# Mutating a minibinder against a Hymenobacter PsbP domain protein

A tryptophan sits on a strand of the target, a PsbP C-terminal domain-containing protein from Hymenobacter. The site around it includes an exposed strand edge, several arginines and a hydrophobic patch beside a helix.

The target sequence, possibly one domain of the protein: MYRLLMPLGLLVATLLTGPRAAAQPTEPVLNRSYQLRYAVPPHWAVRHQRTDSVDVLGYHNPADDARLWVGQLRGRHATLPPARALQRVLRHLGATRHEQHHAAVHSPDALESSGTYHLRGREVRYDARVSRHPGQVLLVHLYATPAAFGTQAPLLHHVLDGLAPLRGR

The 84-residue starting binder: MTAEERAERIADELRRELGVKLTVEVRTYNGHPVFALRLGRIGKIDFEAMVPIEADDPLAVLRKSVRESLTGRGLPLPNAFADD

Predicted complex (target, then binder):
């Protein structure tokens, strides 16, 4: 989501060129360890890193100007309120000038947040979903350069729209 | 050159360059073939990286992924909550 509304003419032109990026297929990922499903483009690279306190799947596009982080906080961090979990992640990244442009608090255990921050002097757009469950906190954090958001918006929104918990414990 | 031969060349290059035990093999992931790298006995970190075999430069992607894992950079959260 942009900080400001675009002029209508620019939005129309963006939509006409943007559908080419949105034509890329996404494929569902069923992550039973996190009890989560989401959609990721098949050409994104992935890495998985696990420690006693965090289990992270990190995806990035080929240009590495957009990343999707799917994380499970464990141990002593498994009870953090969602807003605190997000703040600690951003602080660890060294994020500064954090501006939250939109937030939806669906319960004490669920937060949707989007906006911008700066990493090493450069603006980054983000969209994050944080949920607290018994024994874990899940944090999903899509972040990218503003240019990647501008050229790939339909694809990036589709990735986030595909995010859902698995049903049927 | 087969995908498996490419995987072993990538593994050899990364072992030589980084001085760590690792494997690279060809797998199917999310419906397409990938080079899947796993670090050996580096101890406390369990790490895997996968890149499509048709990527422009799979070696460069895997190199960056391993270096970021070993230095704690690039995956913004592996130590986010380790207040050591």
């Amino acid at each position: 989501m942009y900080r400001l509304l675009m002029p209508l003419g620019l939005l129309v032109a963006t939509l006409l060129t943007g559908p080419r990026a949105a034509a890329q297929p996404t494929e569902p990922v069923l992550n039973r360890s996190y009890q989560l499903r989401y959609a990721v483009p098949p050409h994104w690279a992935v890495r998985h890193q696990r420690t006693d306190s965090v289990d992270v799947l990190g995806y990035h596009n080929p240009a590495d100007d957009a990343r999707l982080w799917v994380g499970q906080l464990r141990g002593r961090h498994a009870t953090l309120p969602p807003a605190r979990a997000l703040q600690r992640v951003l602080r660890h990244l060294g994020a500064t000038r954090h501006e939250q442009h939109h937030a939806a608090v669906h319960s004490p255990d669920a937060l949707e947040s989007s906006g911008t921050y700066h990493l090493r002097g450069r603006e980054v757009r983000y969209d994050a979903r944080v949920s607290r469950h018994p024994g874990q906190v899940l944090l999903v954090h899509l972040y990218a350069t503003p240019a990647a958001f501008g050229t790939q918006a339909p694809l990036l929104h589709h990735v986030l729209d595909g995010l859902a918990p698995l049903r049927g414990r | 050159m087969t995908a498996e031969e490419r995987a072993e060349r990538i593994a050899d290059e990364l072992r030589r360059e980084l001085g760590v035990k690792l494997t690279v093999e060809v797998r199917t992931y999310n419906g397409h073939p990938v080079f899947a790298l796993r670090l050996g006995r580096i101890g406390k970190i369990d790490f895997e990286a996968m890149v499509p075999i048709e990527a422009d430069d799979p070696l460069a992607v895997l190199r960056k992924s391993v270096r970021e894992s070993l230095t704690g950079r690039g995956l913004p959260l592996p130590n986010a909550f380790a207040d050591d």

Every structure and binding outcome here was computed, not measured.

At the start, the binder's third strand paired with target V46, H48 and R50. Its second helix faced target R47 and R67, and its third helix lay across the tryptophan, W69, and nearby hydrophobic residues. Each design mutated the best binder so far, called the baseline.

Design 1. M50H replaced a third-strand methionine that packed against target V46 and paired with its backbone. Predicted binding fell sharply against the baseline. The binder could not be placed reliably, perhaps because polar histidine was a poor substitute for a flexible, greasy side chain beside valine.

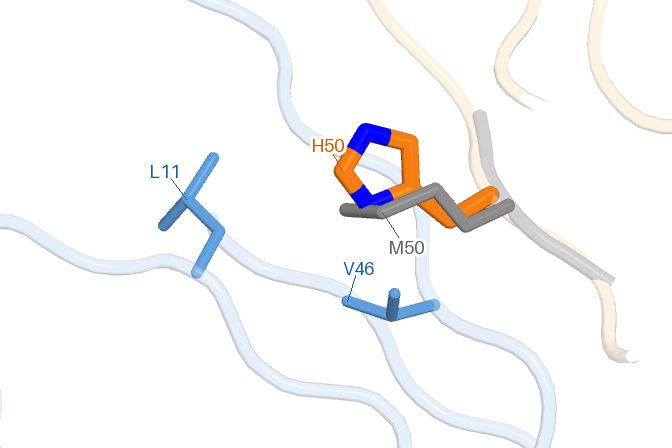
M50H beside target L11 and V46, with the old side chain in gray, the new one in orange and target residues in blue. Each close-up shows one of several predicted models, with close polar atoms joined by dashes; the description keeps to bonds found in a majority of the models.

Design 2. P76H changed a third-helix proline resting on target W69 and L93. Next to the baseline, this variant was predicted to bind better, and it became the new baseline. The histidine touched target H92, L93 and L119, while binder L77 and A80 gained contacts. That broader fit may explain the gain.

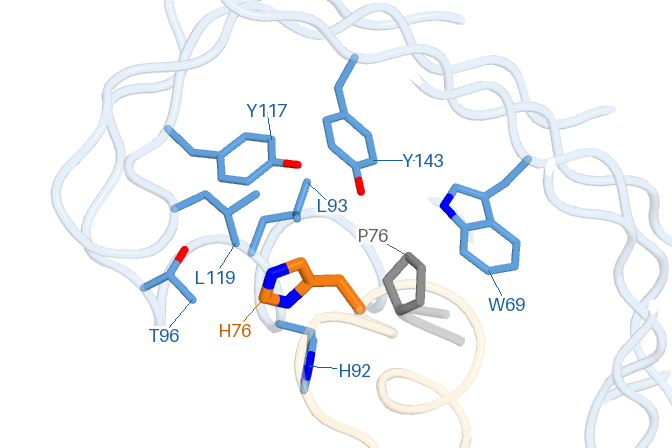
P76H among target W69, H92, L93 and L119.

Design 3. P52I altered the third-strand proline that lay against target H43. With it, the modelled association seemed to deteriorate severely. No dependable arrangement emerged; proline's rigid ring may have helped shape this end of the strand.

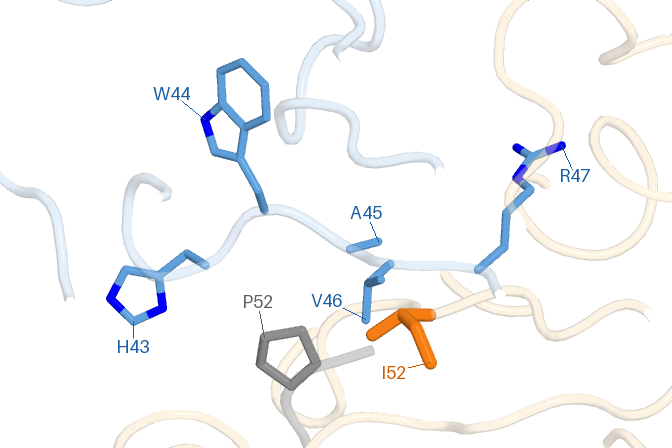
P52I laid onto the earlier pose, near target H43, W44 and A45.

Design 4. A80N enlarged a third-helix alanine that touched target V89 and H92 and hydrogen-bonded through its backbone to R88. Computed binding dropped far below the baseline. Asparagine found no lasting partner, and binder H76 and L77 lost hydrophobic contacts, suggesting that a larger, polar group unseated the helix.

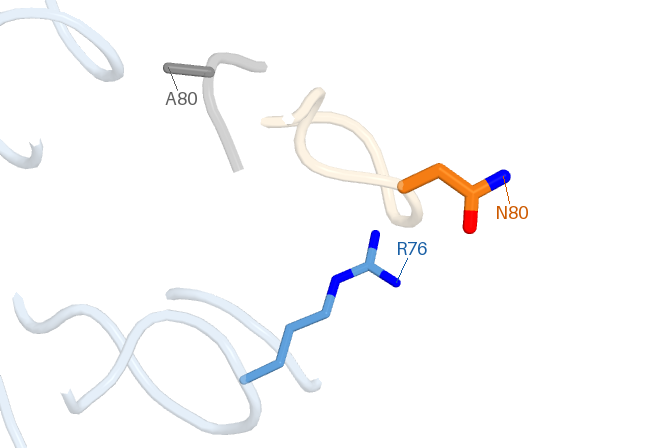
A80N and target R76, with the old binder laid onto the new pose.

Design 5. E54H swapped a loop glutamate that had no consistent target contact. The variant was predicted to bind much worse than the baseline. Its placement was uncertain, and the contacts do not explain the loss.

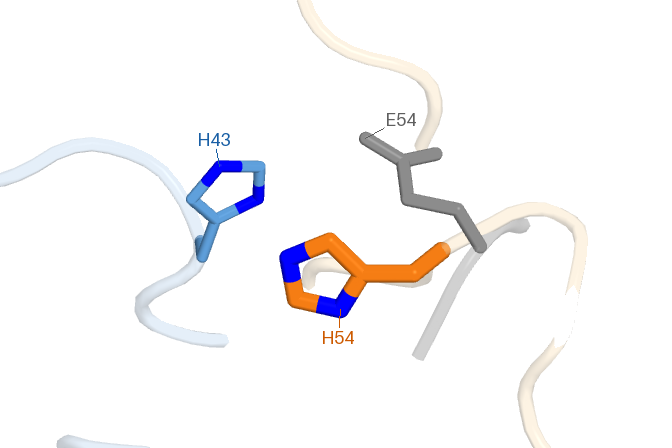
E54H laid onto the earlier pose, near target H43.

Design 6. E68D shortened the second-helix glutamate that formed salt bridges with target R47 and R67, close to acidic D64. The predicted association seemed to weaken. Aspartate kept both bridges, but binder D83 lost its bridge to target R76, and binder L77 left target L139. The shorter reach may have shifted the binder.

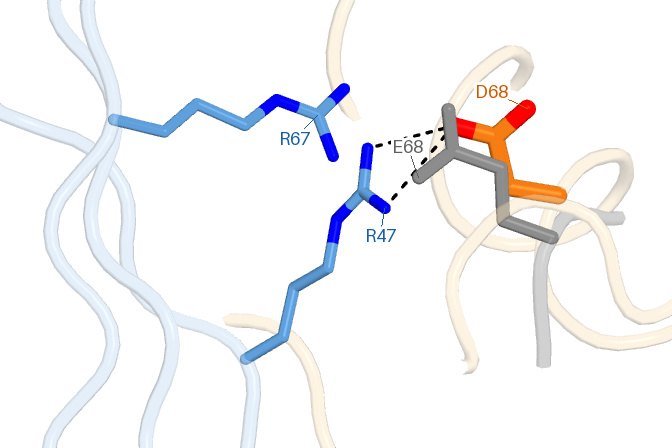
E68D facing target R47 and R67.

Design 7. K44R exchanged a loop lysine that only grazed target R50, T51 and D52. Predicted binding was flat, and the baseline stayed. Arginine formed a salt bridge with target D52, possibly worth little because water competes for surface charges.

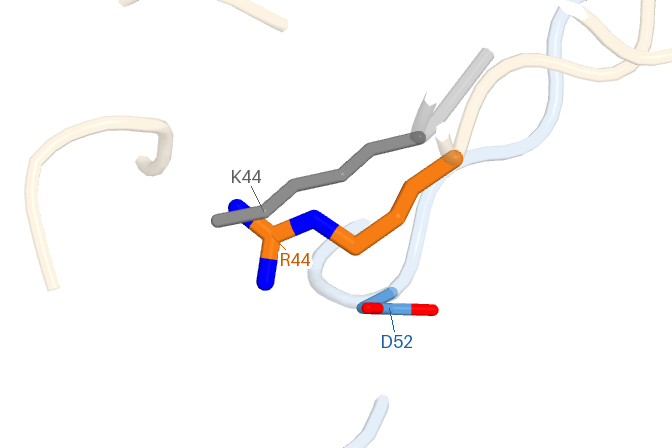
K44R beside target D52.

Design 8. P78V replaced a third-helix proline that touched target V56. Compared with the baseline, the variant was expected to bind better, and the mutation was kept. Valine met target Q49, the backbone of binder G74 hydrogen-bonded to that same residue, and binder D46 bridged to target R50, although binder H76 left target L119. Removing proline's constraint may have let the region settle differently.

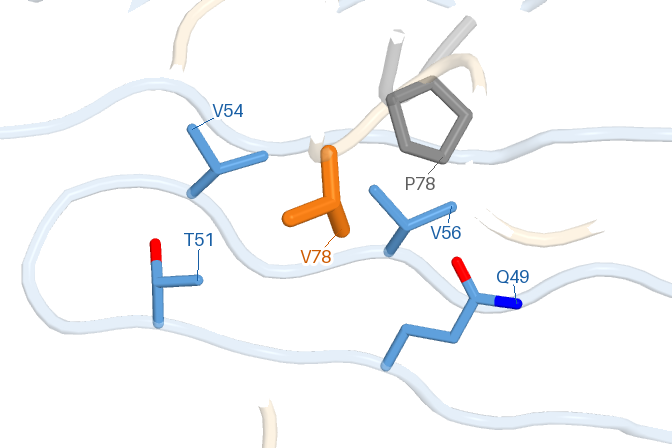
P78V with target Q49, T51, V54 and V56.

Design 9. H76P put proline back where histidine now touched target W69, H92 and L93. The modelled association seemed to hold, and the baseline retained histidine. Proline contacted target W69 and L93. Histidine's earlier advantage apparently depended on its surroundings, perhaps on the target L119 contact that had disappeared with P78V.

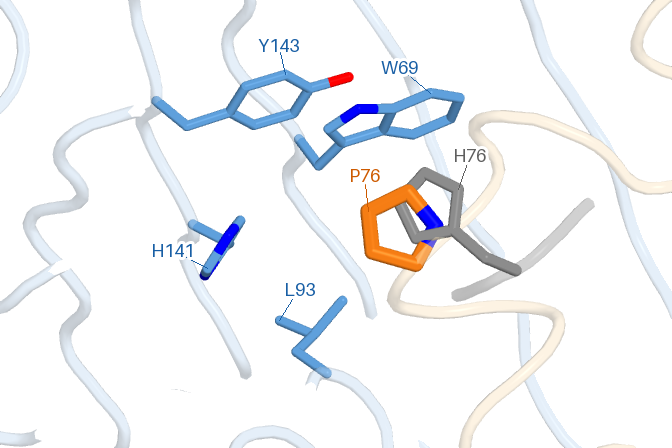
H76P near target W69 and L93, with the old binder laid onto the new pose.

Design 10. F81L changed a third-helix phenylalanine nestled among target V54, L73, H77, L80, A85, R88 and V89. Computed binding went down from the baseline. Leucine kept a backbone hydrogen bond to target H77 but packed only against L73 and R88, probably leaving the pocket underfilled.

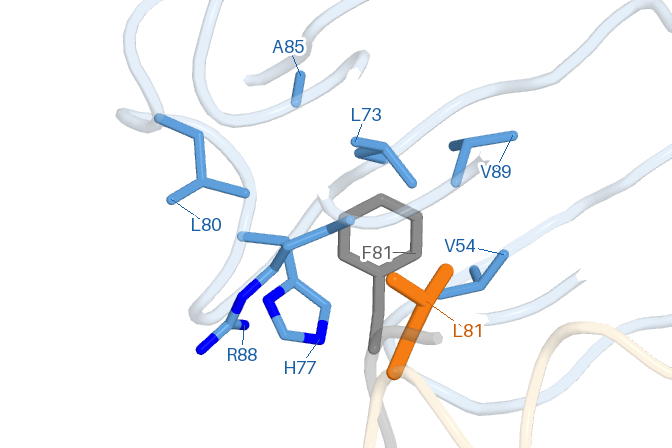
F81L among target L73, H77, L80, R88 and V89.

Design 11. L75A trimmed a loop leucine that leaned on target Q49. The variant was predicted to bind about as well as the baseline and was not adopted. Alanine scarcely reached that glutamine, suggesting that leucine's packing was dispensable, or offset by new contacts such as a salt bridge from binder D84 to target R88.

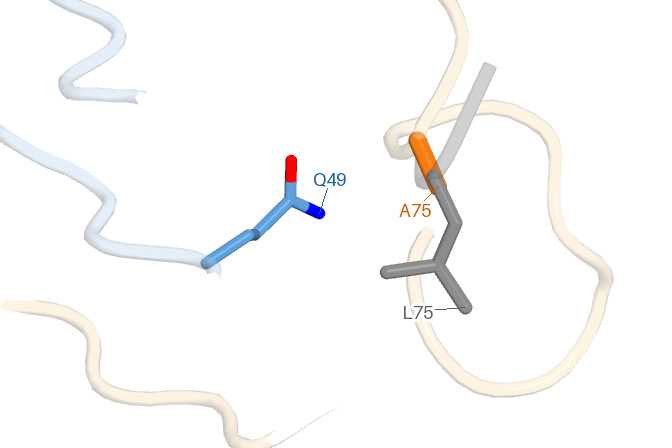
L75A beside target Q49.

Design 12. G74D added a side chain to a loop glycine whose backbone hydrogen-bonded to target Q49. The computed association seemed to improve, and the mutation joined the baseline. Aspartate kept that bond, added a side-chain hydrogen bond to Q49 and formed a salt bridge with target R47. A negative charge likely suited this arginine-rich patch.

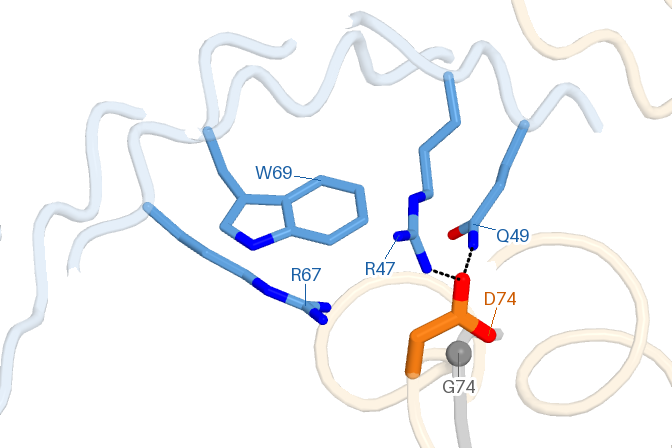
G74D with target R47, Q49, R67 and W69.

Design 13. F81L was tried on the updated baseline, where phenylalanine touched target L73, H77, L80, A85, R88, V89 and L139. Predicted binding was down again. Leucine reached just target V54, L73 and R88, and binder L77 came away from target W69, supporting the idea that the larger ring anchored this helix.

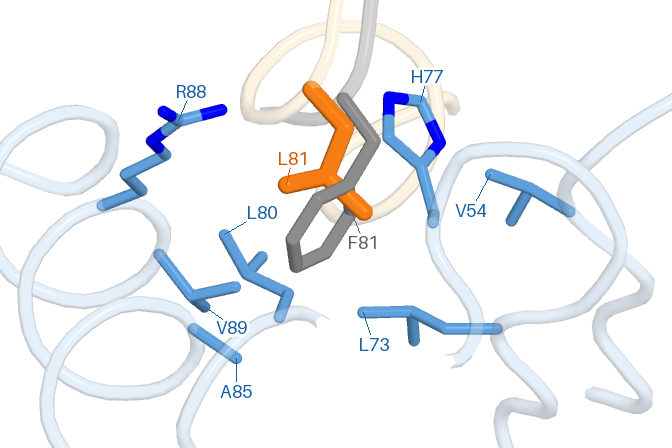
F81L with target V54, L73, A85, R88 and V89.

Design 14. D56L replaced a loop aspartate that had no stable target partner. Relative to the baseline, the variant was modelled to bind worse. Leucine found no partner either, and contacts elsewhere were both gained and lost, leaving the cause unclear.

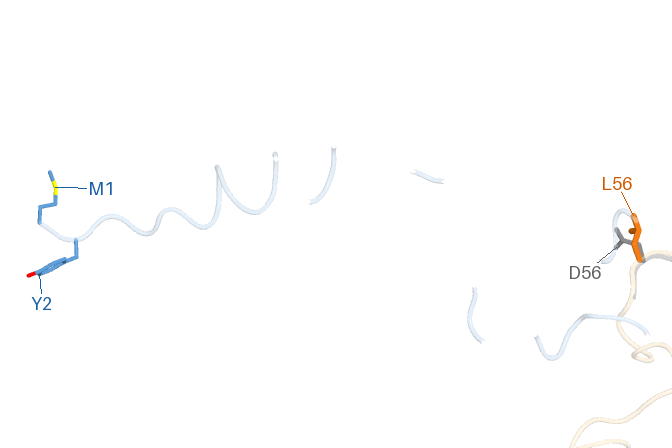
D56L with target M1 and Y2.

Design 15. L77Y placed an aromatic ring where a third-helix leucine contacted target V56, W69 and V89. The predicted association seemed unchanged, so leucine stayed. Tyrosine kept those partners and added target G71 and L139, but losses elsewhere, including binder V78 against target Q49, may have cancelled any benefit.

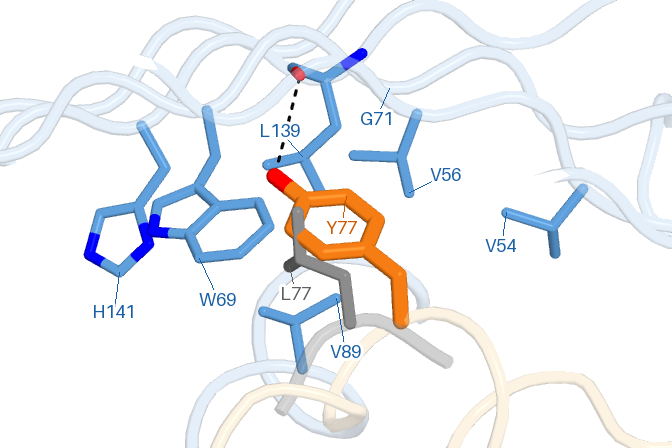
L77Y among target V56, W69, G71, V89 and L139.

Design 16. E48Q neutralized a third-strand glutamate that paired with the backbone of target H48. Computed binding stayed level, and the baseline was unchanged. Glutamine preserved the pairing, which suggests that the charge mattered little.

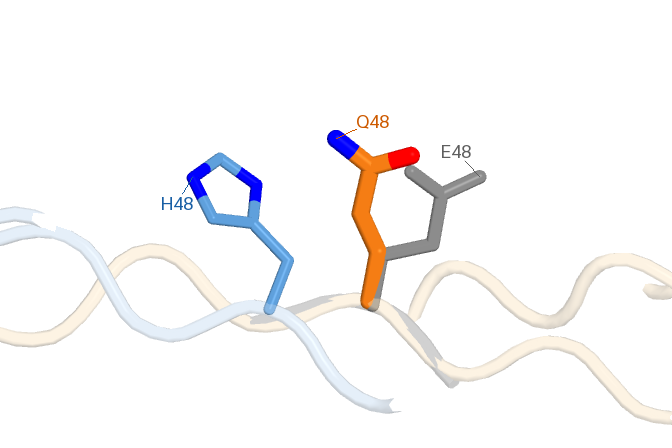
E48Q opposite target H48.

Design 17. E48F put phenylalanine at the same position, across from target H48. Next to the baseline, this variant was predicted to bind worse. The backbone bond survived and the ring even packed against the histidine, so the contacts offer no clear explanation. A bulky hydrophobic group may suit this spot less than a polar one.

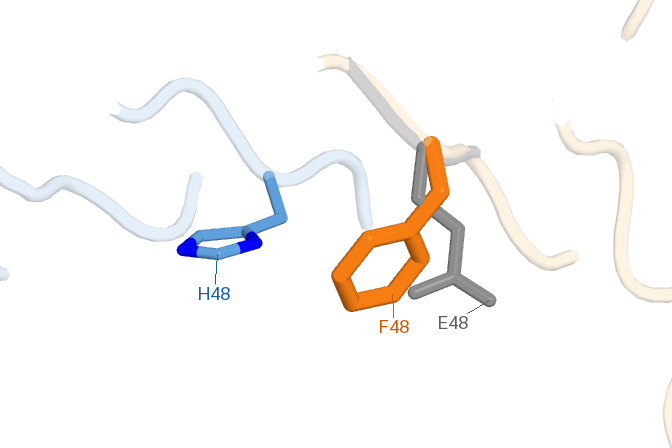
E48F opposite target H48.

The best binder overall was design 12, carrying G74D+P76H+P78V. It was predicted to bind far better than the start, with a confidently modelled interface.

Its sequence: MTAEERAERIADELRRELGVKLTVEVRTYNGHPVFALRLGRIGKIDFEAMVPIEADDPLAVLRKSVRESLTGRDLHLVNAFADD

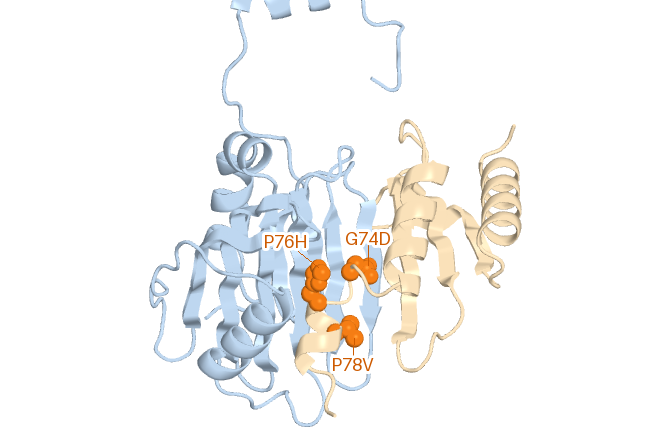
The final complex, with the target in pale blue, the binder in pale orange and the side chains of G74D+P76H+P78V as orange spheres.

For this target, the predictions favored a binder strand whose positions 46, 48 and 50 paired with the backbones of target R50, H48 and V46. They preferred methionine to histidine at binder position 50, proline to isoleucine at 52, and glutamate or glutamine to phenylalanine at 48. They also favored acids facing the target's arginines: glutamate at binder position 68 for R47 and R67, and aspartate at 74 for R47 and neighboring Q49.

Over the hydrophobic patch, the predictions favored valine at binder position 78, a small alanine at 80 and a pocket-filling phenylalanine at 81. Position 77 accepted leucine or tyrosine against target W69, and 76 accepted histidine or proline once V78 was present. The models argued against asparagine at 80, leucine at 81 and a shorter acid at 68, as well as E54H and D56L, even though those two binder loop acids had no steady contact with the target.